# Designing a minibinder against the peptidase HycI

The target is hydrogenase maturation peptidase HycI from a Candidatus Bathyarchaeota archaeon.

Target sequence: MLMRCLSDWLRNYRRLVILGIGNPMRGDDRVGVEIVTLLRGRVPDKVKIIDCQTVPENFIGEIRRFSPSHVLMIDAAHFGGYPGEARLIKPEMISGISISTHNVPLSVLAEVIEKTVGAEVMLLAIQPRRIGFEEEMSVEARRSARKIAGVLLEVLSDEDI

Starting binder sequence: MSLIEWAREKANGMSPEVREEFLKAIDRMEDSDGDDDDDDDDISALIRFYAELKEYVKKQKKK

This is the structural model for those sequences.
Amino acid sequence: MLMRCLSDWLRNYRRLVILGIGNPMRGDDRVGVEIVTLLRGRVPDKVKIIDCQTVPENFIGEIRRFSPSHVLMIDAAHFGGYPGEARLIKPEMISGISISTHNVPLSVLAEVIEKTVGAEVMLLAIQPRRIGFEEEMSVEARRSARKIAGVLLEVLSDEDI
Amino acid sequence: MSLIEWAREKANGMSPEVREEFLKAIDRMEDSDGDDDDDDDDISALIRFYAELKEYVKKQKKK
């Protein structure tokens, strides 16, 4: 399901930015950052990886200068799934789910990117088990992070071949 | 559209008090010299301020 959704969305992408969003000090809230760490150095030159931590708004200029056709945000979100579950969410649906804590809502970021950069935006949301201060990532989130990184690497490699 | 154009559209939907403060931030950004590092900081600050104003308005509705 996830691989097919990502493959369909990225079928004709020209340049992609992947935003890892999360708090490394809060358990599964680091999952977006963990995923981009796993991807770094393994993606084609037309794919840019940004470790945003909790301040993705700091990178809007960097995103614009890359001139992407697509932007994928990766973050923890409470959408009523099981721990480690991943869902690809359209920007217009972001306001209907509970996102992990950061100052700027992802719906605002998605709108800014869509309107000022002109890229298609999606949220890859991962359901956390725990987000307590200084907690380790759950087994579920860690397993999901590795699976998602593998799926992304496969989708991005298939697009080139 | 530009970030400035986007921000001015958002200002149109704001109450007069909130709109005035947001417009000041937009004007300050337009007065920048355009250094790339300063532009990134200005972009981030404007987006943060917009998010803060949305939260402020949301809280006023709950009073």
């Amino acid at each position: 399901m996830l691989m097919r959704c990502l493959s369909d969305w990225l079928r004709n992408y020209r340049r992609l930015v992947i935003l890892g969003i999360g708090n490394p000090m809060r358990g599964d809230d680091r999952v977006g950052v963990e995923i981009v760490t796993l991807l770094r150095g393994r993606v084609p030159d037309k794919v840019k990886i940004i470790d945003c931590q909790t301040v993705p708004e700091n990178f809007i200029g960097e995103i614009r200068r890359f001139s992407p056709s697509h932007v994928l945000m990766i973050d923890a979100a409470h959408f009523g799934g099981y721990p480690g579950e991943a869902r690809l969410i359209k920007p217009e649906m972001i306001s209907g789910i509970s996102i992990s804590t950061h100052n700027v809502p992802l719906s605002v970021l998605a709108e800014v990117i869509e309107k000022t950069v002109g890229a298609e935006v999606m949220l890859l949301a991962i359901q956390p088990r725990r987000i307590g201060f200084e907690e380790e990532m759950s087994v579920e989130a860690r397993r999901s992070a590795r699976k998602i990184a593998g799926v992304l690497l496969e989708v991005l490699s298939d697009e080139d071949i | 559209m530009s970030l400035i154009e986007w921000a001015r559209e958002k200002a149109n939907g704001m109450s007069p008090e909130v709109r005035e403060e947001f417009l000041k931030a937009i004007d300050r950004m337009e007065d920048s010299d355009g250094d790339d590092d300063d532009d990134d900081d200005d972009i981030s600050a404007l987006i943060r301020f917009y998010a803060e104003l949305k939260e402020y308005v949301k809280k006023q509705k709950k009073k």

All structures and binding effects here are computed, and only experiments could confirm them.

## S44Y

What happens if a serine in the binder's third helix becomes tyrosine? Predicted binding is greatly reduced relative to the parent, the best design so far and for now the starting one.

The parent's S44 rests against target E57 and N58 and hydrogen-bonds to N58. With tyrosine, the binder has no reliable placement on the target. The hydroxyl now sits at the end of a large ring, which probably cannot fit where serine does.

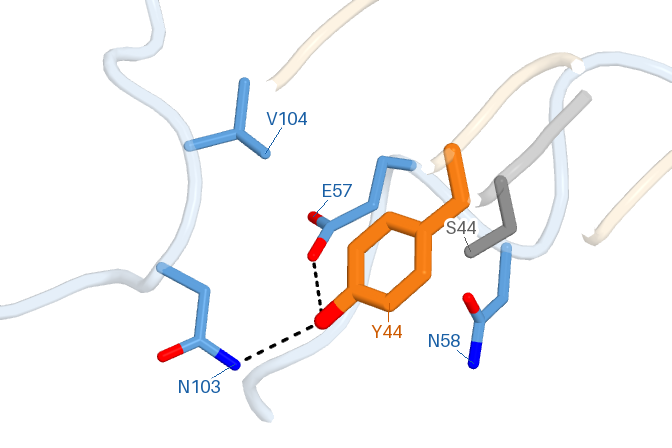
S44Y beside target E57, N58, N103 and V104, with the old side chain in gray, the new one in orange and target residues in blue. Each close-up shows one of several predicted models, with close polar atoms joined by dashes; the description keeps to bonds found in a majority of the models.

## S44D

What about aspartate, a much smaller replacement? This candidate also comes out far behind in the prediction.

The contacts with target E57 and N58 give way to an uncertain binding arrangement. Aspartate can accept hydrogen bonds, but it is larger than serine and would bring negative charge close to target E57. Crowding and repulsion are both plausible causes.

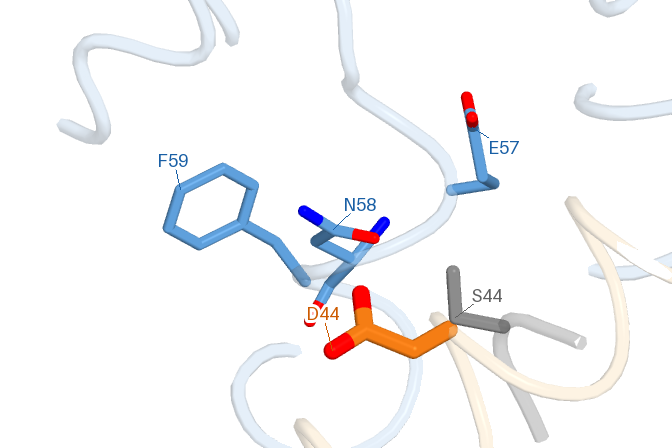
S44D laid onto the parent's pose, near target E57, N58 and F59.

## Y50I

Can isoleucine stand in for a tyrosine farther along the third helix? Predicted affinity falls sharply.

Binder Y50 lies against V108 on a target helix, and without it the model cannot settle on a complex. Isoleucine is hydrophobic, but it is shorter and branches close to the backbone, so it may lack the reach and flat face needed to cover that valine.

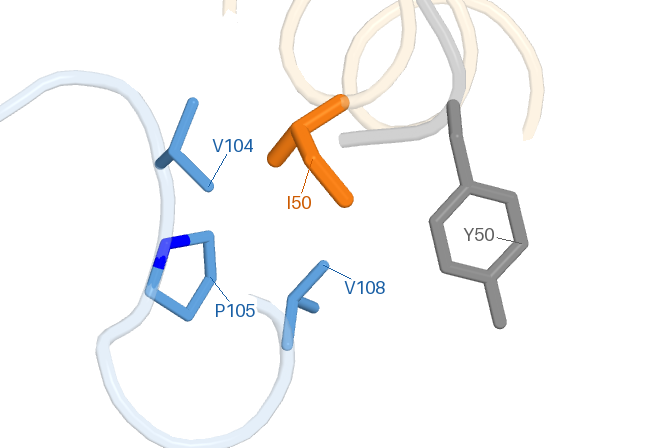
Y50I superimposed on the parent's pose, with target V104, P105 and V108.

## W6L

How does leucine fare in place of the tryptophan in the binder's first helix? The swap is expected to hurt badly.

W6 hydrogen-bonds to target E111 and spreads across E111, V112, K115 and T116. Leucine has neither the broad ring nor its NH donor, which may explain why no dependable pose remains.

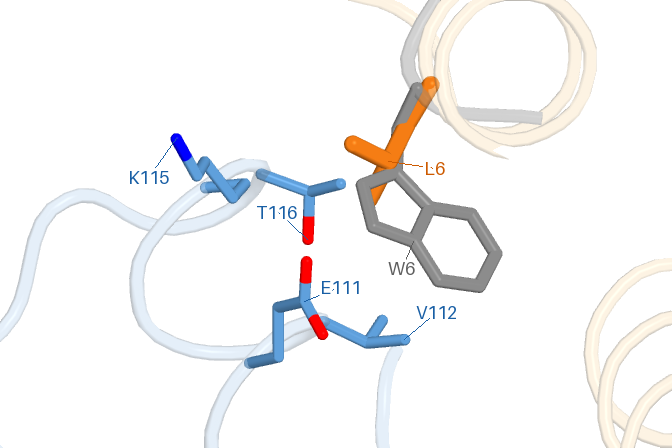
W6L next to target E111, V112, K115 and T116.

## L3F + I43T + R48E + Y50D

What if the first helix gains a ring while the third becomes more polar and acidic? The candidate underperforms severely in silico.

In the parent, L3 touches target T116, I43 meets target I60 and Y50 covers target V108. Binder R48 forms a salt bridge with target E57 and a hydrogen bond to N58. The candidate's docking is unresolved. Turning that salt bridge into a pair of negative charges looks costly, but no swap can be singled out.

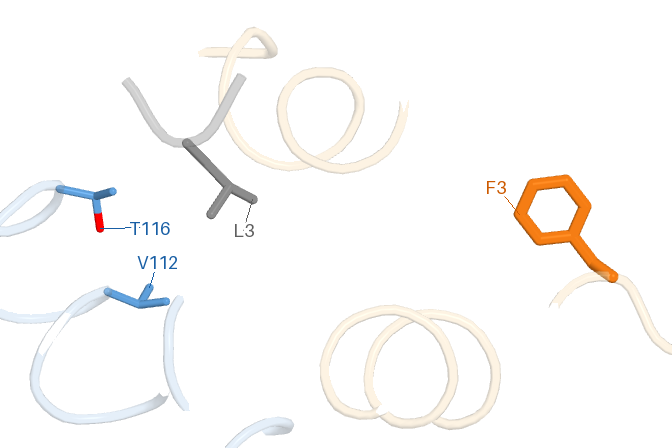
L3F laid onto the parent's pose, beside target V112 and T116.

## M1Q + L3R + W6Y + K54Y

How does the binder respond to a more polar N-terminal end and tyrosines at positions 6 and 54? Predicted binding is much reduced.

The parent's M1 leans on target K115 and shares a backbone hydrogen bond with it, while K54 only grazes target V108. The contacts of binder L3 and W6 are also at stake, and no convincing complex emerges. Glutamine could in principle keep a backbone bond, whereas tyrosine may not reproduce tryptophan's fit, though the effects cannot be separated.

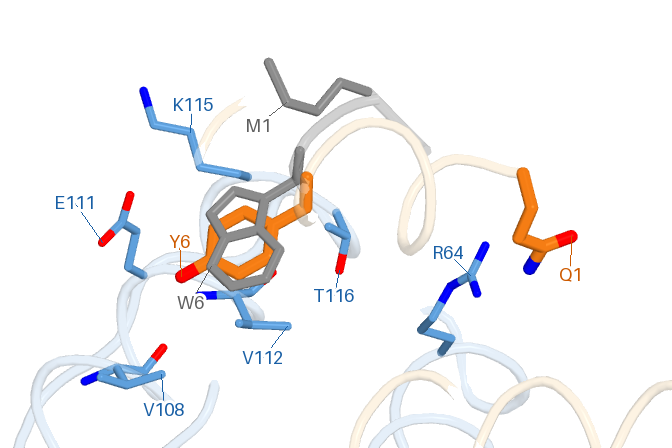
W6Y and M1Q overlaid on the parent's pose, with target R64, V108, E111, V112, K115 and T116.

## S2F + L3A + K10Q + Y50R

What comes of reshaping the N-terminal end while removing one positive charge and adding another? This candidate lands far behind in the prediction.

In the parent, S2 brushes target T116, L3 rests on it, and K10 makes a salt bridge with target E111. Neutral glutamine cannot form that bridge, and arginine at 50 offers a charged tip to the nonpolar target V108. Any of these changes could contribute to the failure to find a clear binding mode.

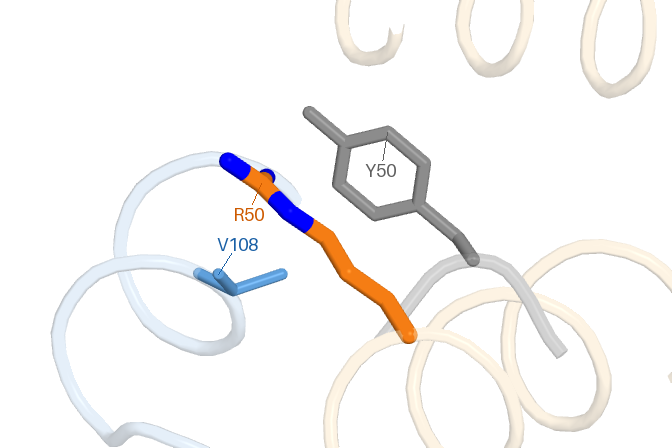
Y50R near target V108.

## K54L

What does a leucine do in place of a lysine in the third helix? Predicted binding is improved, and this candidate becomes the parent.

Like the lysine, binder L54 makes only glancing contact with target V108. Elsewhere, binder I47 loses its contact with target I60, so the contacts do not explain the gain. An uncharged side chain that favors helices may simply suit the edge of this hydrophobic patch.

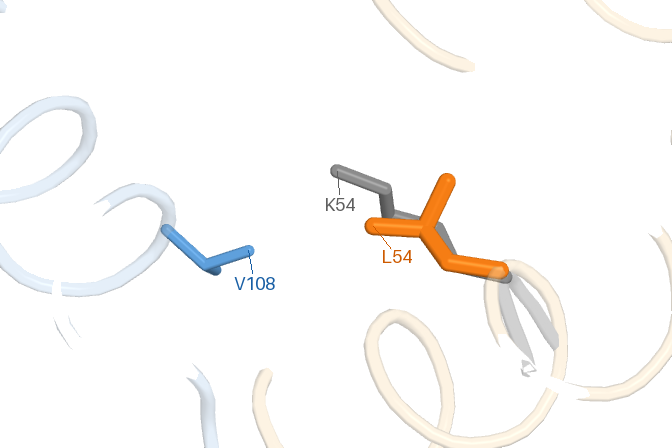
K54L beside target V108.

## I47M

With L54 in place, how does a flexible methionine compare with isoleucine at 47? Predicted affinity drops steeply.

Binder I47 sits against target E57, V104 and V112. Methionine keeps these neighbors and also reaches target I60 and L109, while binder W6 trades target T116 for V108. Touching more of the target is therefore no guarantee of a better prediction. The longer chain may disturb the seating of the first helix, or pay a price for losing its flexibility.

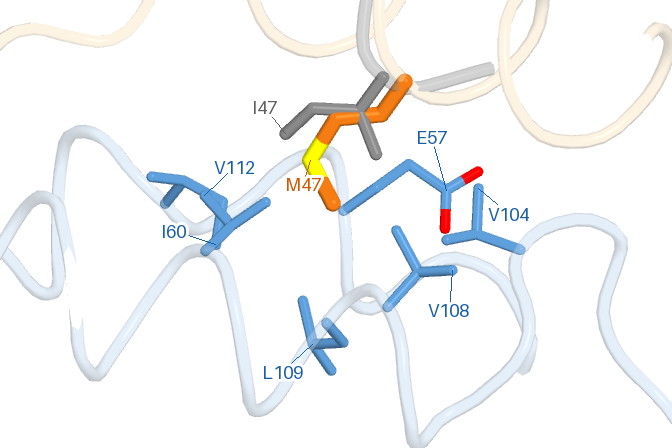
I47M among target E57, I60, V104, V108, L109 and V112.

## A51L

What if a third-helix alanine grows into leucine? The swap is expected to hurt considerably.

The methyl group of binder A51 meets V104 in a target loop. With leucine, the binder's position becomes uncertain. The backbones probably approach too closely here for a larger side chain, even a hydrophobic one.

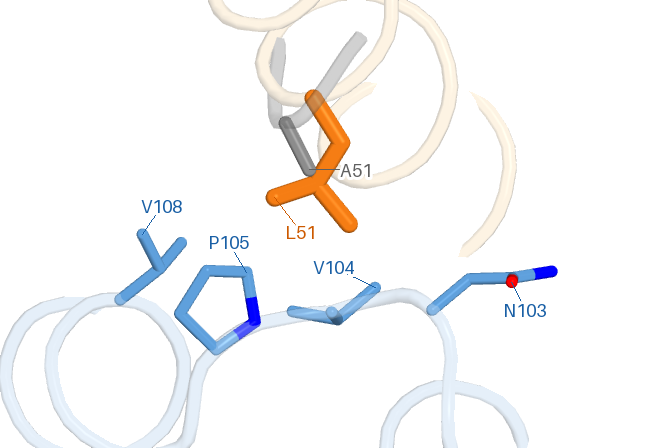
A51L placed on the parent's pose, near target N103, V104, P105 and V108.

## I43S

How much does it matter if isoleucine 43 shrinks to serine? Predicted binding is essentially unchanged, and the parent is kept.

Binder I43 rests on target I60, whereas serine has no lasting contact with the target. Binder I47 also slips away from target E57. Both contacts appear dispensable in this design, a reminder that some hydrophobic contacts contribute little.

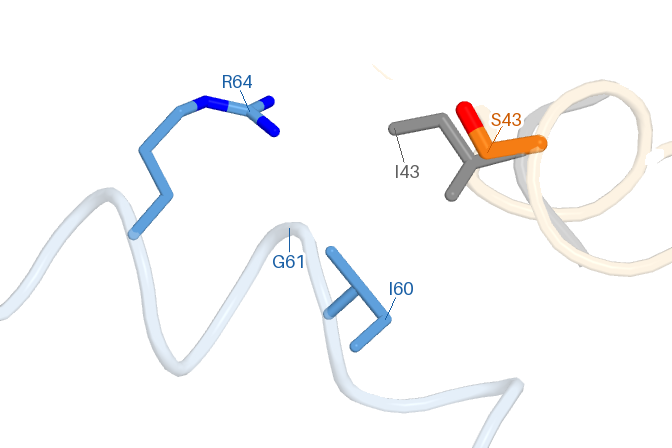
I43S near target I60, G61 and R64.

## W6Y + I43V + I47V + R48F

Can the binder take three smaller side chains together with phenylalanine at 48? The candidate underperforms by a wide margin in silico.

It has no trustworthy pose. Tyrosine alters the ring that hydrogen-bonds to target E111, valine at 47 has less reach toward target V104 and V112, and phenylalanine cannot make R48's polar bonds to target E57 and N58. Since position 43 tolerates serine, I43V seems the least likely cause.

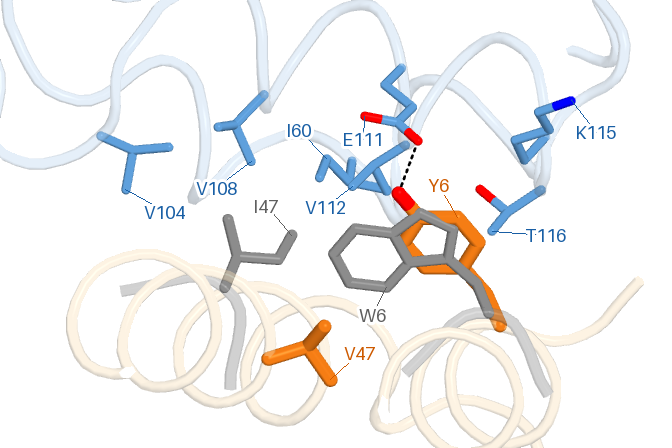
W6Y and I47V with target I60, V104, V108, E111, V112, K115 and T116.

## L3M + W6Q + S44V + Y50S

What happens when two aromatic residues turn polar, alongside methionine at 3 and valine at 44? Predicted affinity falls a long way.

This parent's L3 only skims target V112 and T116, but W6 and Y50 cover much of that target helix. Removing both rings plausibly explains the lack of a well-defined complex. Valine's branch may also crowd target E57 and N58.

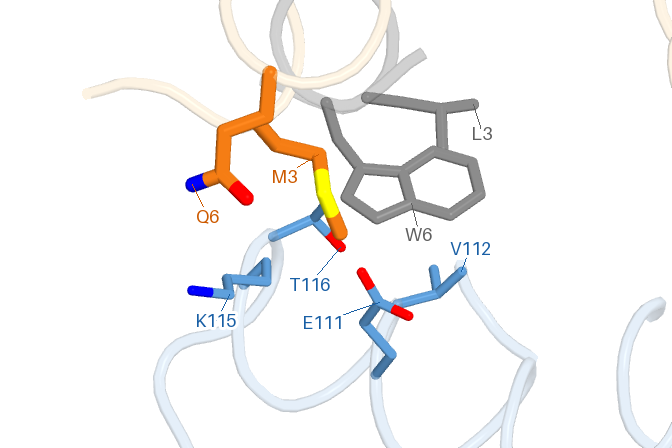
W6Q and L3M laid onto the parent's pose, beside target E111, V112, K115 and T116.

## K10R + D40N + R48K + A51V

Each of these swaps keeps a family resemblance, so how do they behave together? Predicted binding is strongly reduced, and no reliable docking remains.

Asparagine removes the charge behind binder D40's salt bridge with target R65. The swaps at 10 and 48 keep their charge but change the geometry offered to target E111 and E57, and valine adds bulk against target V104. Conservative swaps can evidently be costly, although which ones matter here is unknown.

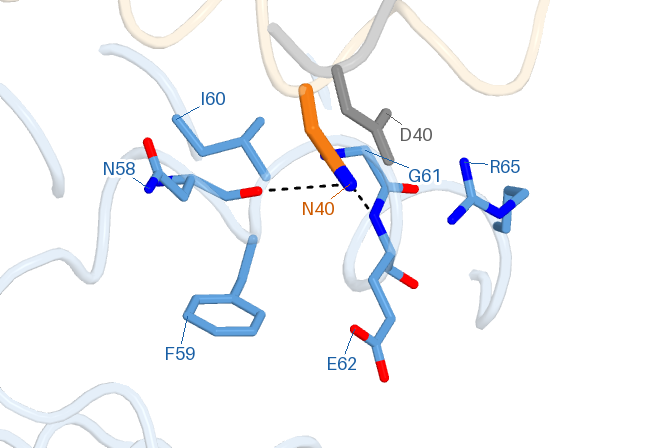
D40N near target N58, F59, I60, G61, E62 and R65.

## L3M + D40F + I43L + I47E

What if an acid gives way to a ring at 40 and another appears at 47, with milder changes at 3 and 43? The candidate finishes far behind in the prediction.

Its placement is again uncertain. Phenylalanine cannot pair with the charge of target R65, and glutamate at 47 would sit between target V104 and V112, close to the like charge of E57. These seem likelier causes than the milder swaps, but none is tested alone.

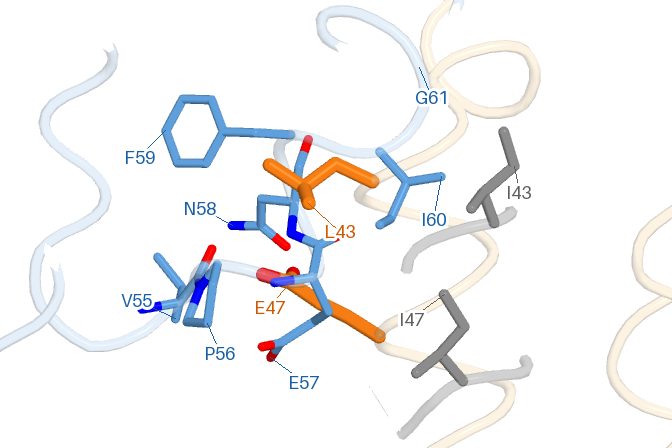
I47E and I43L overlaid on the parent's pose, with target V55, P56, E57, N58, F59, I60 and G61.

## L54P

How does proline do at position 54? It is expected to hurt greatly.

Leucine's light touch on target V108 disappears, and binder I47 loses contact with target V112. Proline lacks the backbone NH that a helix needs, so it probably distorts the third helix, with effects reaching beyond its own position.

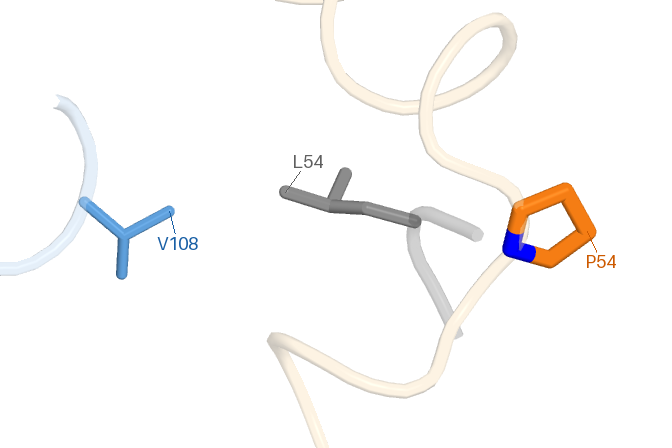
L54P beside target V108.

## S2T + D33K + D36G + S44A

What follows from replacing two serines and two aspartates? This candidate outperforms the parent in silico and takes its place, with all four swaps carried forward.

Binder A44 still lies against target E57 and N58, though it gives up serine's hydrogen bond. Given the results with tyrosine and aspartate, small size seems to matter more here than that bond. Binder T2 grazes target T116 just as serine does, and positions 33, in the second helix, and 36, in a loop, have no steady target contact before or after. Removing their negative charges might ease repulsion within the binder's aspartate-rich stretch, but the credit belongs to the set.

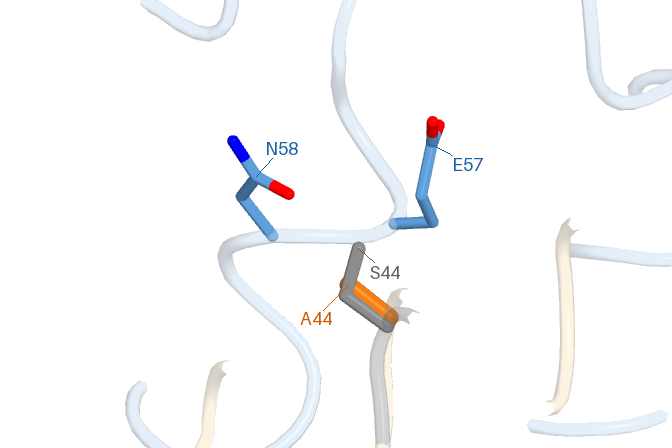
S44A against target E57 and N58.

## D40R

What does reversing the charge at position 40 do? Predicted affinity falls heavily.

Binder D40 forms a salt bridge with target R65, while arginine puts a positive charge beside it. Binder I47 also loses contact with target E57, but that happens without penalty in I43S, so turning attraction into repulsion is the likelier explanation.

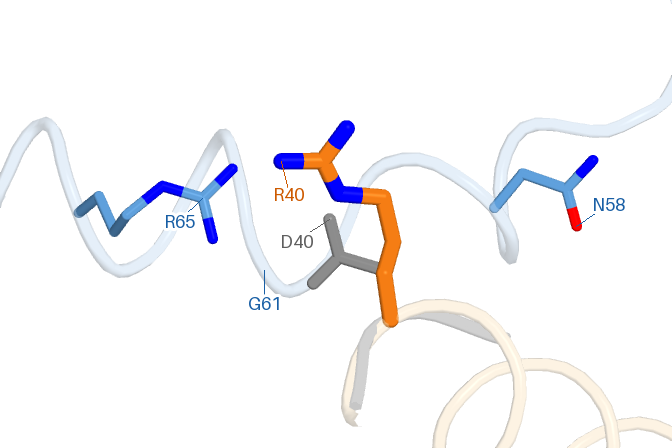
D40R near target N58, G61 and R65.

## D38E + R48Y + A51R + L54A

What if arginine moves from 48 to 51, leaving a tyrosine behind, with smaller changes at 38 and 54? The candidate comes out far behind in the prediction, with no settled binding mode.

Binder D38 and L54 make only slight contact with target R64 and V108, respectively. The other swaps look more disruptive: tyrosine forfeits the salt bridge with target E57, and arginine brings bulk and charge to the close contact with target V104. Their separate shares remain unknown.

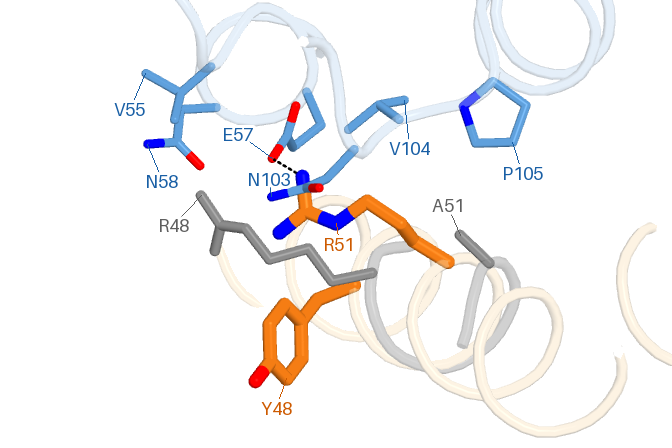
A51R and R48Y with target V55, E57, N58, N103, V104 and P105.

## What the predictions favor

The best design carries S2T + D33K + D36G + S44A + K54L and comes out far ahead of the starting design in the prediction, with a confidently modelled interface.

Final binder sequence: MTLIEWAREKANGMSPEVREEFLKAIDRMEDSKGDGDDDDDDIAALIRFYAELLEYVKKQKKK

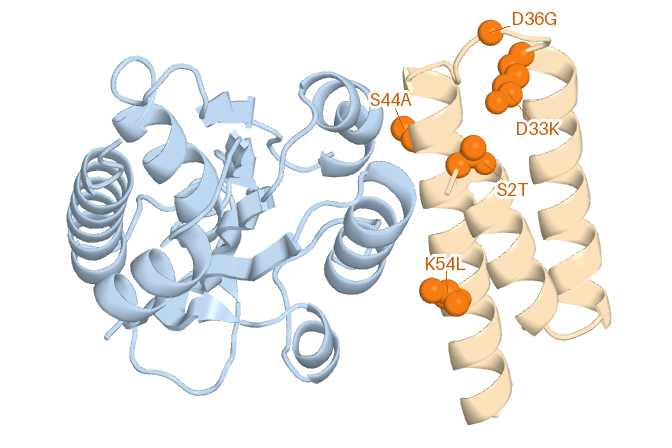
The final complex, with the target in pale blue, the binder in pale orange and side chains that differ from the start as orange spheres.

The predictions favor a closely fitted hydrophobic center: binder tryptophan at 6 over target V112, K115 and T116 with a hydrogen bond to E111, isoleucine at 47 against target V104 and V112, and tyrosine at 50 on target V108. Small side chains suit binder positions 44 and 51, where alanines face target E57 and N58, and V104, respectively. Leucine is preferred to lysine at binder 54, while binder 43 is more forgiving.

Around this center, the favored design matches charges, pairing binder D40 with target R65, binder R48 with target E57, and binder K10 with target E111. Only the first pairing is tested by a single swap. Binder M1 adds a backbone hydrogen bond to target K115.

On the binder, the predictions argue against bulk at 44 or 51, an acid at 44, a positive charge at 40, proline at 54, and trading W6, I47 or Y50 for another side chain merely because it is also hydrophobic.